The target is a CBS domain-containing protein from Xanthomonadales.

Target sequence: MNVQSIMTPRPRVCSAGVPLAHAARLMLEQDVGEIPVTDDEMRPIGVITDRDIVLRCVAVGGSAQDVTVDSCMTAPAQTVRDDATLEECAQLMARHRIRRVPIVDANGAICGIVAQADLEATDARSLKQQVAERVSTPH

Starting antibody Fv, numbered sequentially along each chain: VH: QVQLVQSGAEVKKPGASVKVSCKASGYIFSYSDMHWVRQAPGQGLEWMGYIDPFSGRTKYNEKFKGKATMTSDTSASTAYMELSSLRSDDTAVYYCAREIDYDQDKFYWGQGTTVTVSS VL: DIVMTQSPSTLSASVGDRVTITCKASQSIRYYLAWYQQKPGKAPKLLISDADDLQSGVPSRFSGSGSGTEFTLTISSLQPDDFATYFCQQTMFYAFTFGQGTKLEIK

The predicted pose of the binder on its target:
């Protein structure tokens, strides 16, 4: 089973040169705390978080309408290929202590996101399946 | 509440160009991607691409690269799709479709614009 | 590109019939499938999103099922207003692709 089976496809992203206020609007619309930052070919170059905006813009007296994403983002982005297994994805997320990871296609372009909750939901379904198999008895 | 009103039917000769407009109301225009879909007479639907009105970023179906150009004017809440070097097989109905900003799998469609290319 | 294949291409039925239209994807699209109804001269109308999520204002006689690569649209009791062309669409990957359509005709 690969990451395509659990990922959220076609995630909202932003460009490095847009204002932080735009990234914040995307966070509001998507109900998320972070947005992938990509180049013109949709390749991840970083991640902008609500914490980045607070600590690197607001706390130092900046304006989210004037400060751009690239000045505050976390770079480089960690990514997982779209043909990776769920185990490989989970290991990378654990190693880097990240709860969300962009999924990239063969060209390096973002095609999805896996969140920790997506992996946890899959584990719950897998356990439920194992119980059903053990309690099923033919007549 | 959401309305997408497209420009009227066009009749063009081969080699000309056409620019179809899609005027939006009932939502904040820059917050949603605008998609374009074509339907040749008696045929199915083909996704052409989208524009993000906030940034101007576009994504095209490879089939329509070099044929279609998508633009927008946020001050007019209007998206445009221009077809160049028209041929008879460009005859179709062209739809704009707004991707809903909180549910990317749902679209609201314009009424369609018929483009006819004839000698 | 993901190829979406509908069957049948044309379906003749009478009012009151139960009808079923199928859609196959060339690779898994999980549940990222929509069903549309289109009447002549009109824009497509969204009936079902996410394979089985019936849209507000769409009659309950419409239902969708399936996941992965095989999907079904069912009309439990056909009404006169239901004679139209029906399309499936995958929304998991760009480029978005549509099935070729199923024309539902009155017998």
């Amino acid at each position: 089973m690969n990451v395509q089976s659990i990922m959220t496809p076609r995630p909202r992203v932003c460009s490095a040169g847009v204002p932080l206020a735009h990234a914040a609007r995307l966070m509001l619309e998507q109900d998320v705390g972070e947005i992938p930052v990509t180049d013109d070919e949709m390749r991840p170059i970083g991640v902008i978080t609500d914490r980045d905006i607070v600590l690197r813009c607001v706390a130092v007296g900046g304006s989210a309408q004037d400060v751009t994403v690239d000045s505050c983002m976390t770079a480089p982005a960690q990514t997982v290929r779209d043909d990776a297994t769920l185990e490989e994805c989970a290991q990378l997320m654990a190693r880097h202590r990240i709860r969300r990871v962009p999924i990239v296609d063969a060209n390096g372009a973002i095609c999805g996101i896996v969140a920790q909750a997506d992996l946890e939901a899959t584990d719950a379904r897998s356990l439920k399946q194992q119980v059903a198999e053990r309690v099923s008895t033919p007549h | 509440q959401v309305q997408l009103v497209q420009s009227g039917a066009e009749v063009k000769k081969p080699g000309a160009s056409v620019k179809v407009s899609c005027k939006a109301s009932g939502y904040i225009f820059s917050y949603s991607d605008m998609h374009w879909v074509r339907q040749a007479p008696g045929q199915g639907l083909e996704w052409m691409g989208y524009i993000d009105p906030f940034s101007g970023r576009t994504k095209y179906n490879e089939k329509f690269k070099g044929k279609a150009t998508m633009t927008s004017d946020t001050s007019a809440s209007t998206a445009y799709m221009e077809l160049s070097s028209l041929r008879s097989d460009d005859t179709a109905v062209y739809y704009c479709a707004r991707e809903i900003d909180y549910d990317q799998d749902k679209f609201y469609w314009g009424q369609g614009t018929t483009v006819t290319v004839s000698s | 590109d993901i190829v979406m294949t509908q069957s049948p291409s044309t379906l003749s039925a009478s009012v009151g019939d139960r009808v079923t239209i199928t859609c196959k994807a060339s690779q898994s699209i999980r549940y990222y499938l929509a069903w549309y109804q289109q009447k002549p001269g009109k824009a497509p109308k969204l009936l079902i999103s996410d394979a089985d999520d019936l849209q507000s204002g769409v009659p309950s006689r419409f239902s969708g099922s399936g996941s992965g690569t095989e999907f079904t649209l069912t009309i439990s009791s056909l009404q006169p207003d239901d004679f139209a062309t029906y399309f499936c669409q995958q929304t998991m990957f760009y480029a978005f692709t549509f099935g070729q359509g199923t024309k539902l005709e009155i017998k």

All structures and binding outcomes here are computed by a model, not measured.

## Step 1: VH D33Q/R57N and VL F96E

VH D33 grazes target R12, VH R57 hydrogen-bonds to target S15 and T38 and rests against M42, and VL F96 leans on target R10. What does VH D33Q/R57N with VL F96E do?

Prediction: The combination is computed to be unfavorable, so the starting sequence remains the working design. VL E96 gains a salt bridge to target R10, but VH N57 only brushes target S15. The lost arginine contacts may outweigh that gain, though no mutation is isolated.

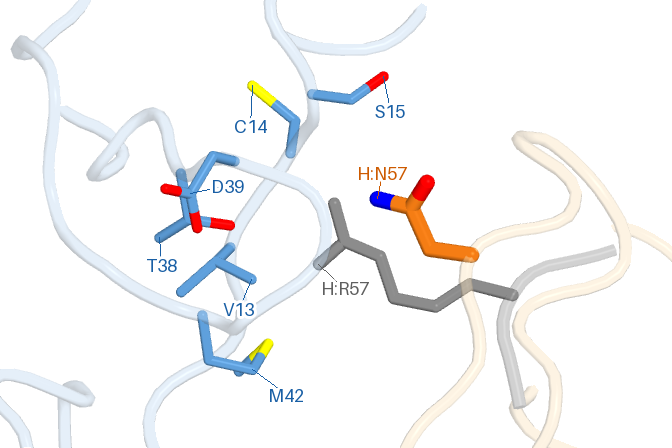
VH R57N near target S15, T38 and M42, with the old side chain gray, the new one orange and target residues blue. Only one of the repeated predictions is pictured each time, with dashes for its possible hydrogen bonds; the discussion ignores those that don't recur across predictions.

## Step 2: VL M92L

VL M92, in CDR-L3, sits against P9 in a target loop. How does another hydrophobic side chain fare in M92L?

Prediction: Predicted binding is sharply reduced, and methionine stays. The model cannot place this variant reliably. Branched leucine may fit the space less well than flexible methionine.

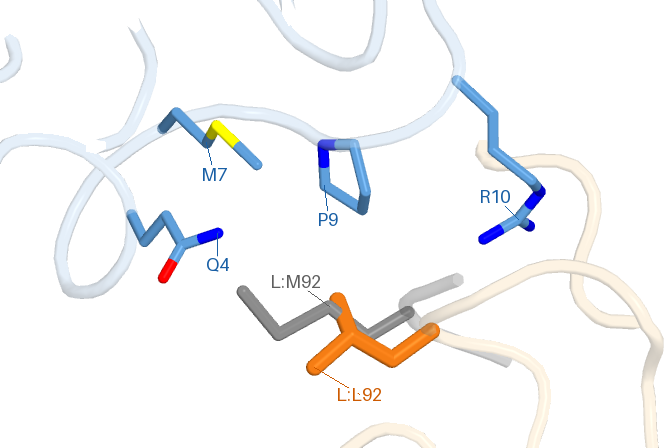
VL M92L beside target M7 and P9.

## Step 3: VH F54D/D105E and VL R30W

VH F54 covers target V18 and H22, and VH D105 forms a salt bridge with target R10. VL R30 hydrogen-bonds to the target backbone at Q4, S5 and M7. What follows from VH F54D/D105E with VL R30W?

Prediction: This set comes out far behind in the prediction and is dropped. No dependable structure emerges. Three contact sites change together, so the blame cannot be divided.

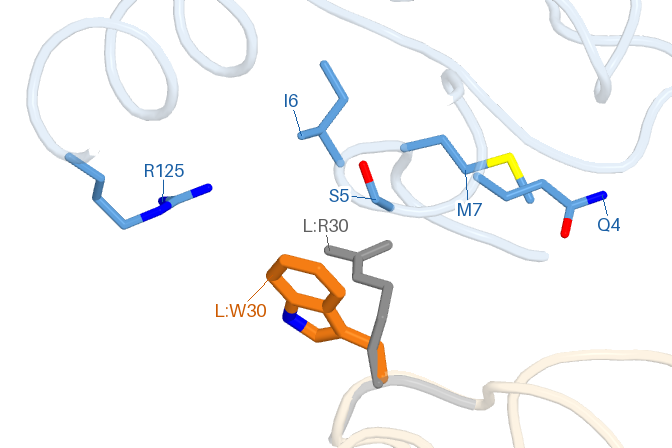
VL R30W, overlaid on the earlier design's pose, near target Q4, S5, I6 and M7.

## Step 4: VH I100N

VH I100, in CDR-H3, has no consistent contact with the target. Does I100N matter?

Prediction: Predicted binding is improved, and I100N enters the working design. VH N100 makes a backbone hydrogen bond with target R12. Nearby, VH Q104 gains hydrogen bonds with target R10 and R12, and VH D101 settles against target E29. The polar replacement may help the whole loop seat itself.

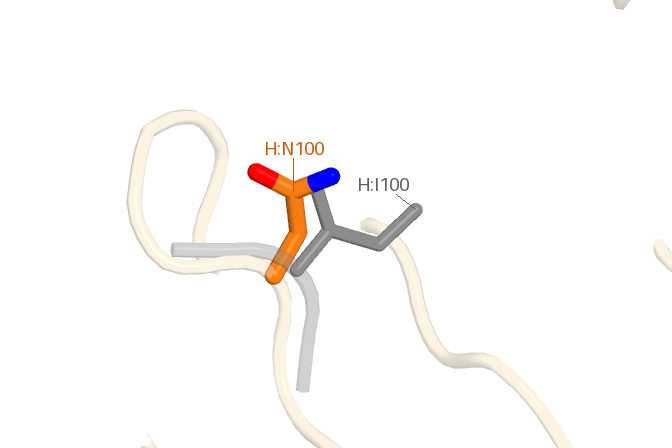
VH I100N, with no target residue near enough to draw.

## Step 5: VH Q104R

VH Q104 hydrogen-bonds with target R10 and R12 and lies against R12. What happens when Q104R puts another arginine there?

Prediction: The mutation is computed to be favorable and is kept. VH R104 still rests on target R12, and its hydrogen bonds reach the target backbone at P11 as well as R10. That reach may offset the neighboring positive charges and the loss of a salt bridge between VH E99 and target R12.

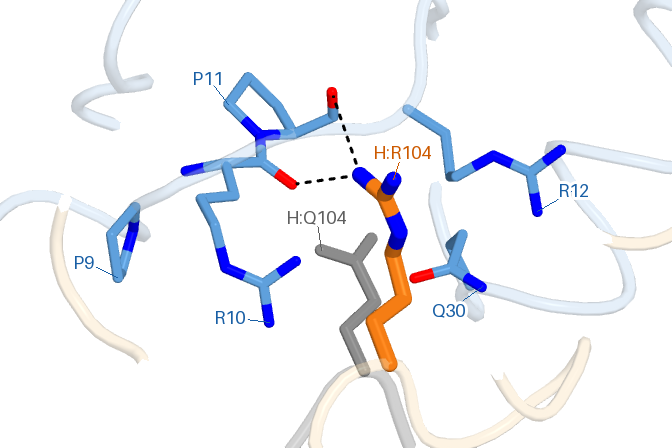
VH Q104R among target R10, P11, R12 and Q30.

## Step 6: VL M92F

VL M92 still contacts target P9. What does an aromatic ring do in M92F?

Prediction: Predicted binding is essentially unchanged, so the working design retains methionine. VL F92 touches target M7 as well as P9, while VH E99 loses a salt bridge to target R10. A wider contact does not automatically bring an advantage.

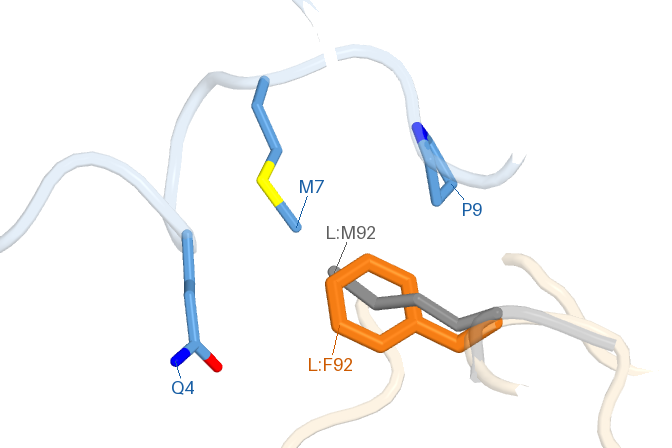
VL M92F with target Q4, M7 and P9.

## Step 7: VH F54D

VH F54, in CDR-H2, lies across target V18 and the helix residue H22. How does F54D fare alone?

Prediction: It comes out behind in the prediction and is set aside. VH D54 keeps touching target H22 and adds a hydrogen bond to it, but loses V18. The hydrophobic contact seems worth more than the new polar one.

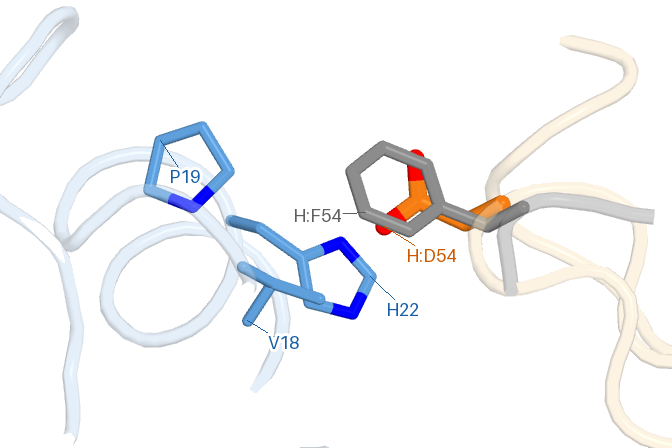
VH F54D near target V18, P19 and H22.

## Step 8: VL Y32F

VL Y32, in CDR-L1, rests against target P9. What is the effect of removing its hydroxyl with Y32F?

Prediction: Predicted binding is reduced, and tyrosine stays. VL F32 still meets target P9. The salt bridge from VH E99 to target R10 disappears, but that also happens in step 6 without a net cost, so the contacts leave this result unexplained.

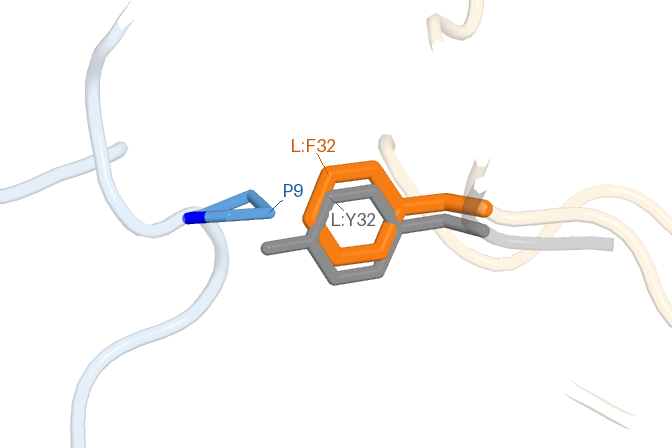
VL Y32F next to target P9.

## Step 9: VH R104G

VH R104 bonds to the target backbone at R10 and P11 and lies along R12, close to like charges. What does R104G, which removes both charge and side chain, do?

Prediction: The change is computed to be strongly unfavorable and is discarded. The model finds no convincing arrangement for the complex, suggesting that the side chain's contacts matter more than relief from repulsion. Glycine may also loosen the loop.

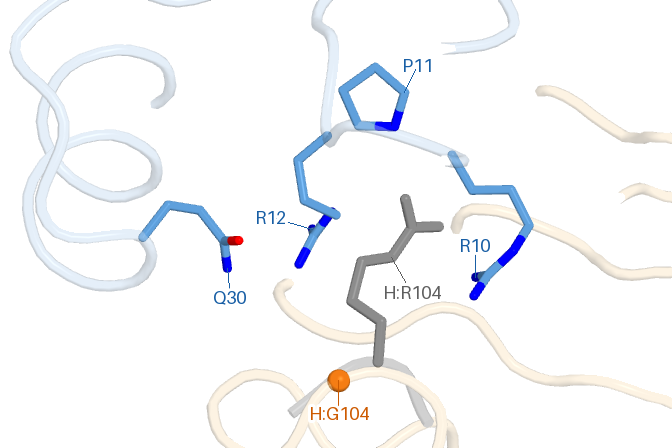
VH R104G with target R10, P11, R12 and Q30.

## Step 10: VL R30T

VL R30 hydrogen-bonds to the target backbone at Q4, S5 and M7 and presses against S5 and I6. How does the smaller, uncharged side chain of R30T compare?

Prediction: Threonine comes out far behind in the prediction, so arginine remains. VL T30 touches only target S5, without those hydrogen bonds. Elsewhere, VH D33 gains a salt bridge to target R12, and VL Y94 loses a hydrogen bond to target R10. Arginine's length and charge probably suit the backbone carbonyls at the end of this target helix.

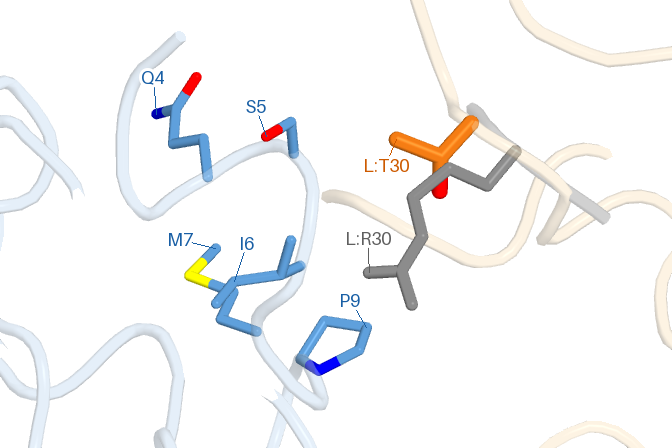
VL R30T beside target Q4, S5, I6 and M7.

## Step 11: VH F54T/R104H and VL F96W

VH F54 contacts target V18 and H22, VH R104 engages target R10 through R12, and VL F96 meets target R10. Where does VH F54T/R104H with VL F96W lead?

Prediction: Predicted binding is greatly reduced, and none of the three is kept. There is no trustworthy structure to inspect. Steps 7 and 9 make both VH positions suspects, but these particular replacements are not tested separately.

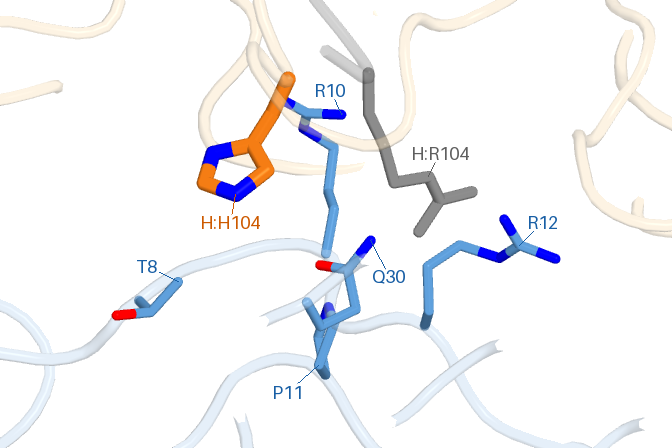
VH R104H near target R10, P11, R12 and Q30.

## Step 12: VL M92H

VL M92 offers target P9 a nonpolar surface. What about the polar ring introduced by M92H?

Prediction: Histidine is computed to be highly unfavorable and is not adopted. Its complex cannot be modelled with confidence. Since phenylalanine is tolerated and leucine is not, this site may require both hydrophobicity and a particular shape.

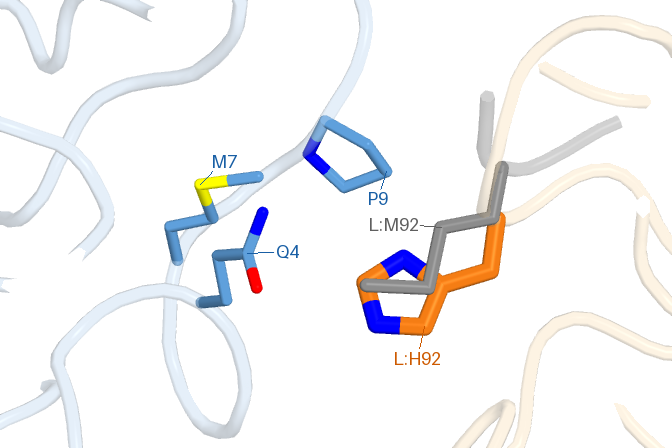
VL M92H with target Q4, M7 and P9.

## Step 13: VH Y102Q

VH Y102 leans on E29 in a target helix. Does Y102Q shift the result?

Prediction: The two come out about level in the prediction, and the working design keeps tyrosine. VH Q102 also rests on target E29, so this contact apparently needs no ring.

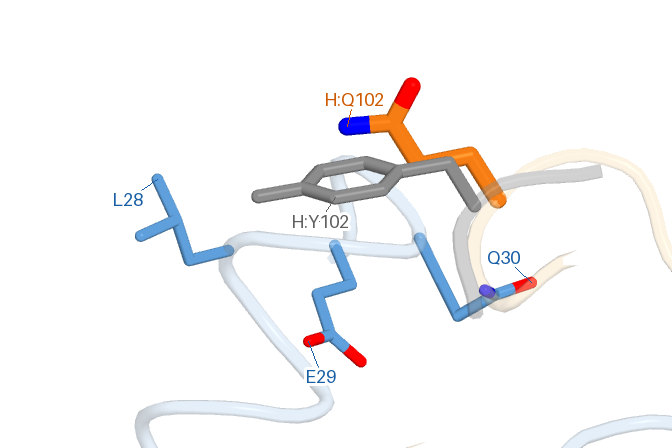
VH Y102Q near target L28, E29 and Q30.

## Step 14: VL Q27T

VL Q27 makes only glancing contact with target Q4. What comes of shortening it with Q27T?

Prediction: Predicted binding is about the same, and glutamine stays. VL T27 has no persistent target contact, and there is probably little to lose at this edge of the interface.

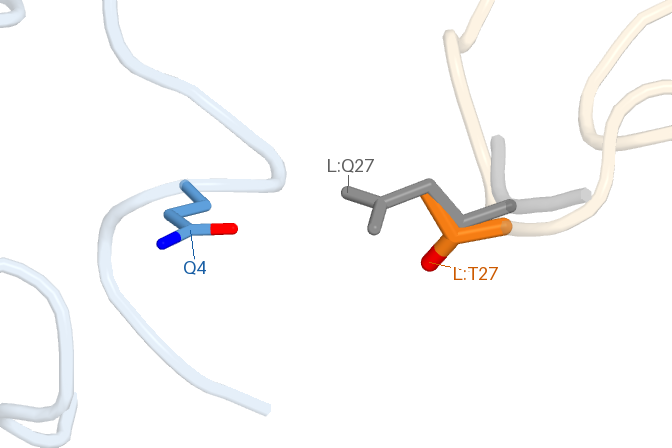
VL Q27T and target Q4.

## Step 15: VH S55Q and VL T91E/M92F

VH S55 just brushes target S15, VL T91 has a backbone hydrogen bond with target R10, and VL M92 touches target P9. How does VH S55Q with VL T91E/M92F fare?

Prediction: The trio comes out ahead in the prediction and joins the working design. VH Q55 hydrogen-bonds to the target backbone at V13 and S15 and to the S15 side chain, and nestles against C14 and V18. VL E91 keeps its backbone bond, VL F92 spans target Q4, M7 and P9, and VL F93 reaches target C111. Some contacts go, including VH R57 with target M42 and the VH E99 salt bridge to target R10. Because M92F alone is neutral, the new bonds of VH Q55 are a plausible cause, but VL T91E or a joint effect cannot be excluded.

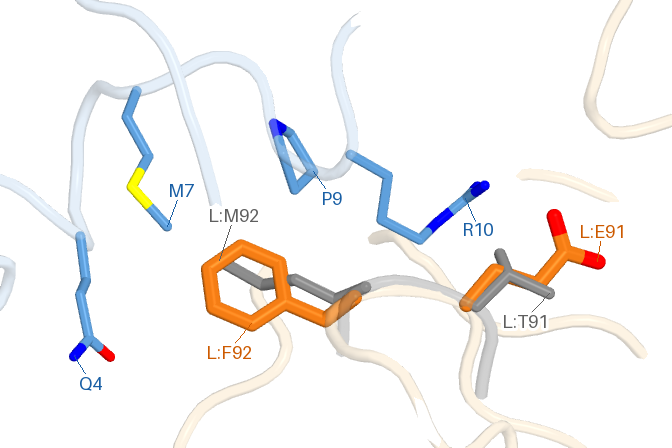
VL T91E/M92F beside target Q4, M7, P9 and R10.

## What the predictions favor

The best design carries VH S55Q/I100N/Q104R and VL T91E/M92F. Its predicted binding is far better than the starting design's, and its interface is modelled with confidence.

Final sequence: VH: QVQLVQSGAEVKKPGASVKVSCKASGYIFSYSDMHWVRQAPGQGLEWMGYIDPFQGRTKYNEKFKGKATMTSDTSASTAYMELSSLRSDDTAVYYCARENDYDRDKFYWGQGTTVTVSS VL: DIVMTQSPSTLSASVGDRVTITCKASQSIRYYLAWYQQKPGKAPKLLISDADDLQSGVPSRFSGSGSGTEFTLTISSLQPDDFATYFCQQEFFYAFTFGQGTKLEIK

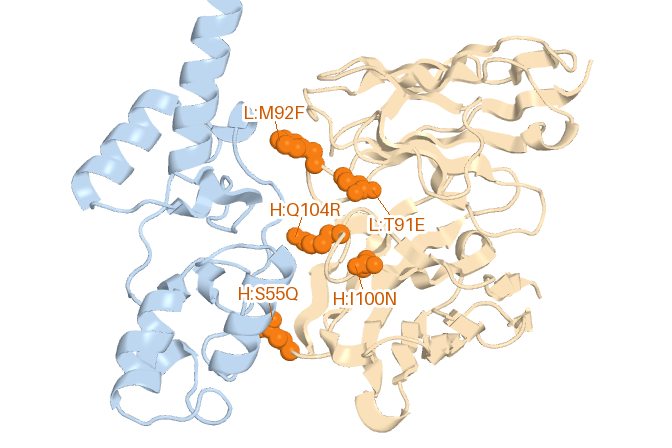
The final complex, with the target pale blue, the binder pale orange and side chains that differ from the start as orange spheres.

The predictions favor long side chains that hydrogen-bond to the target's exposed backbone: arginine at VL 30 for target Q4, S5 and M7, and arginine at VH 104 for the target loop around R10, despite its positive charge. Glutamine at VH 55 fits this pattern, though it is tested only in combination. At VH 100, asparagine is preferred to isoleucine.

Nonpolar contacts complete the interface. The model favors phenylalanine at VH 54 over target V18 and H22, and, around target P9, tyrosine at VL 32 with methionine or phenylalanine at VL 92. VH 102 and VL 27 each tolerate the one replacement tried.

The changes to avoid, by these predictions, are trading either key arginine for a small residue, placing aspartate at VH 54, removing the hydroxyl of VL Y32, and putting leucine or histidine at VL 92.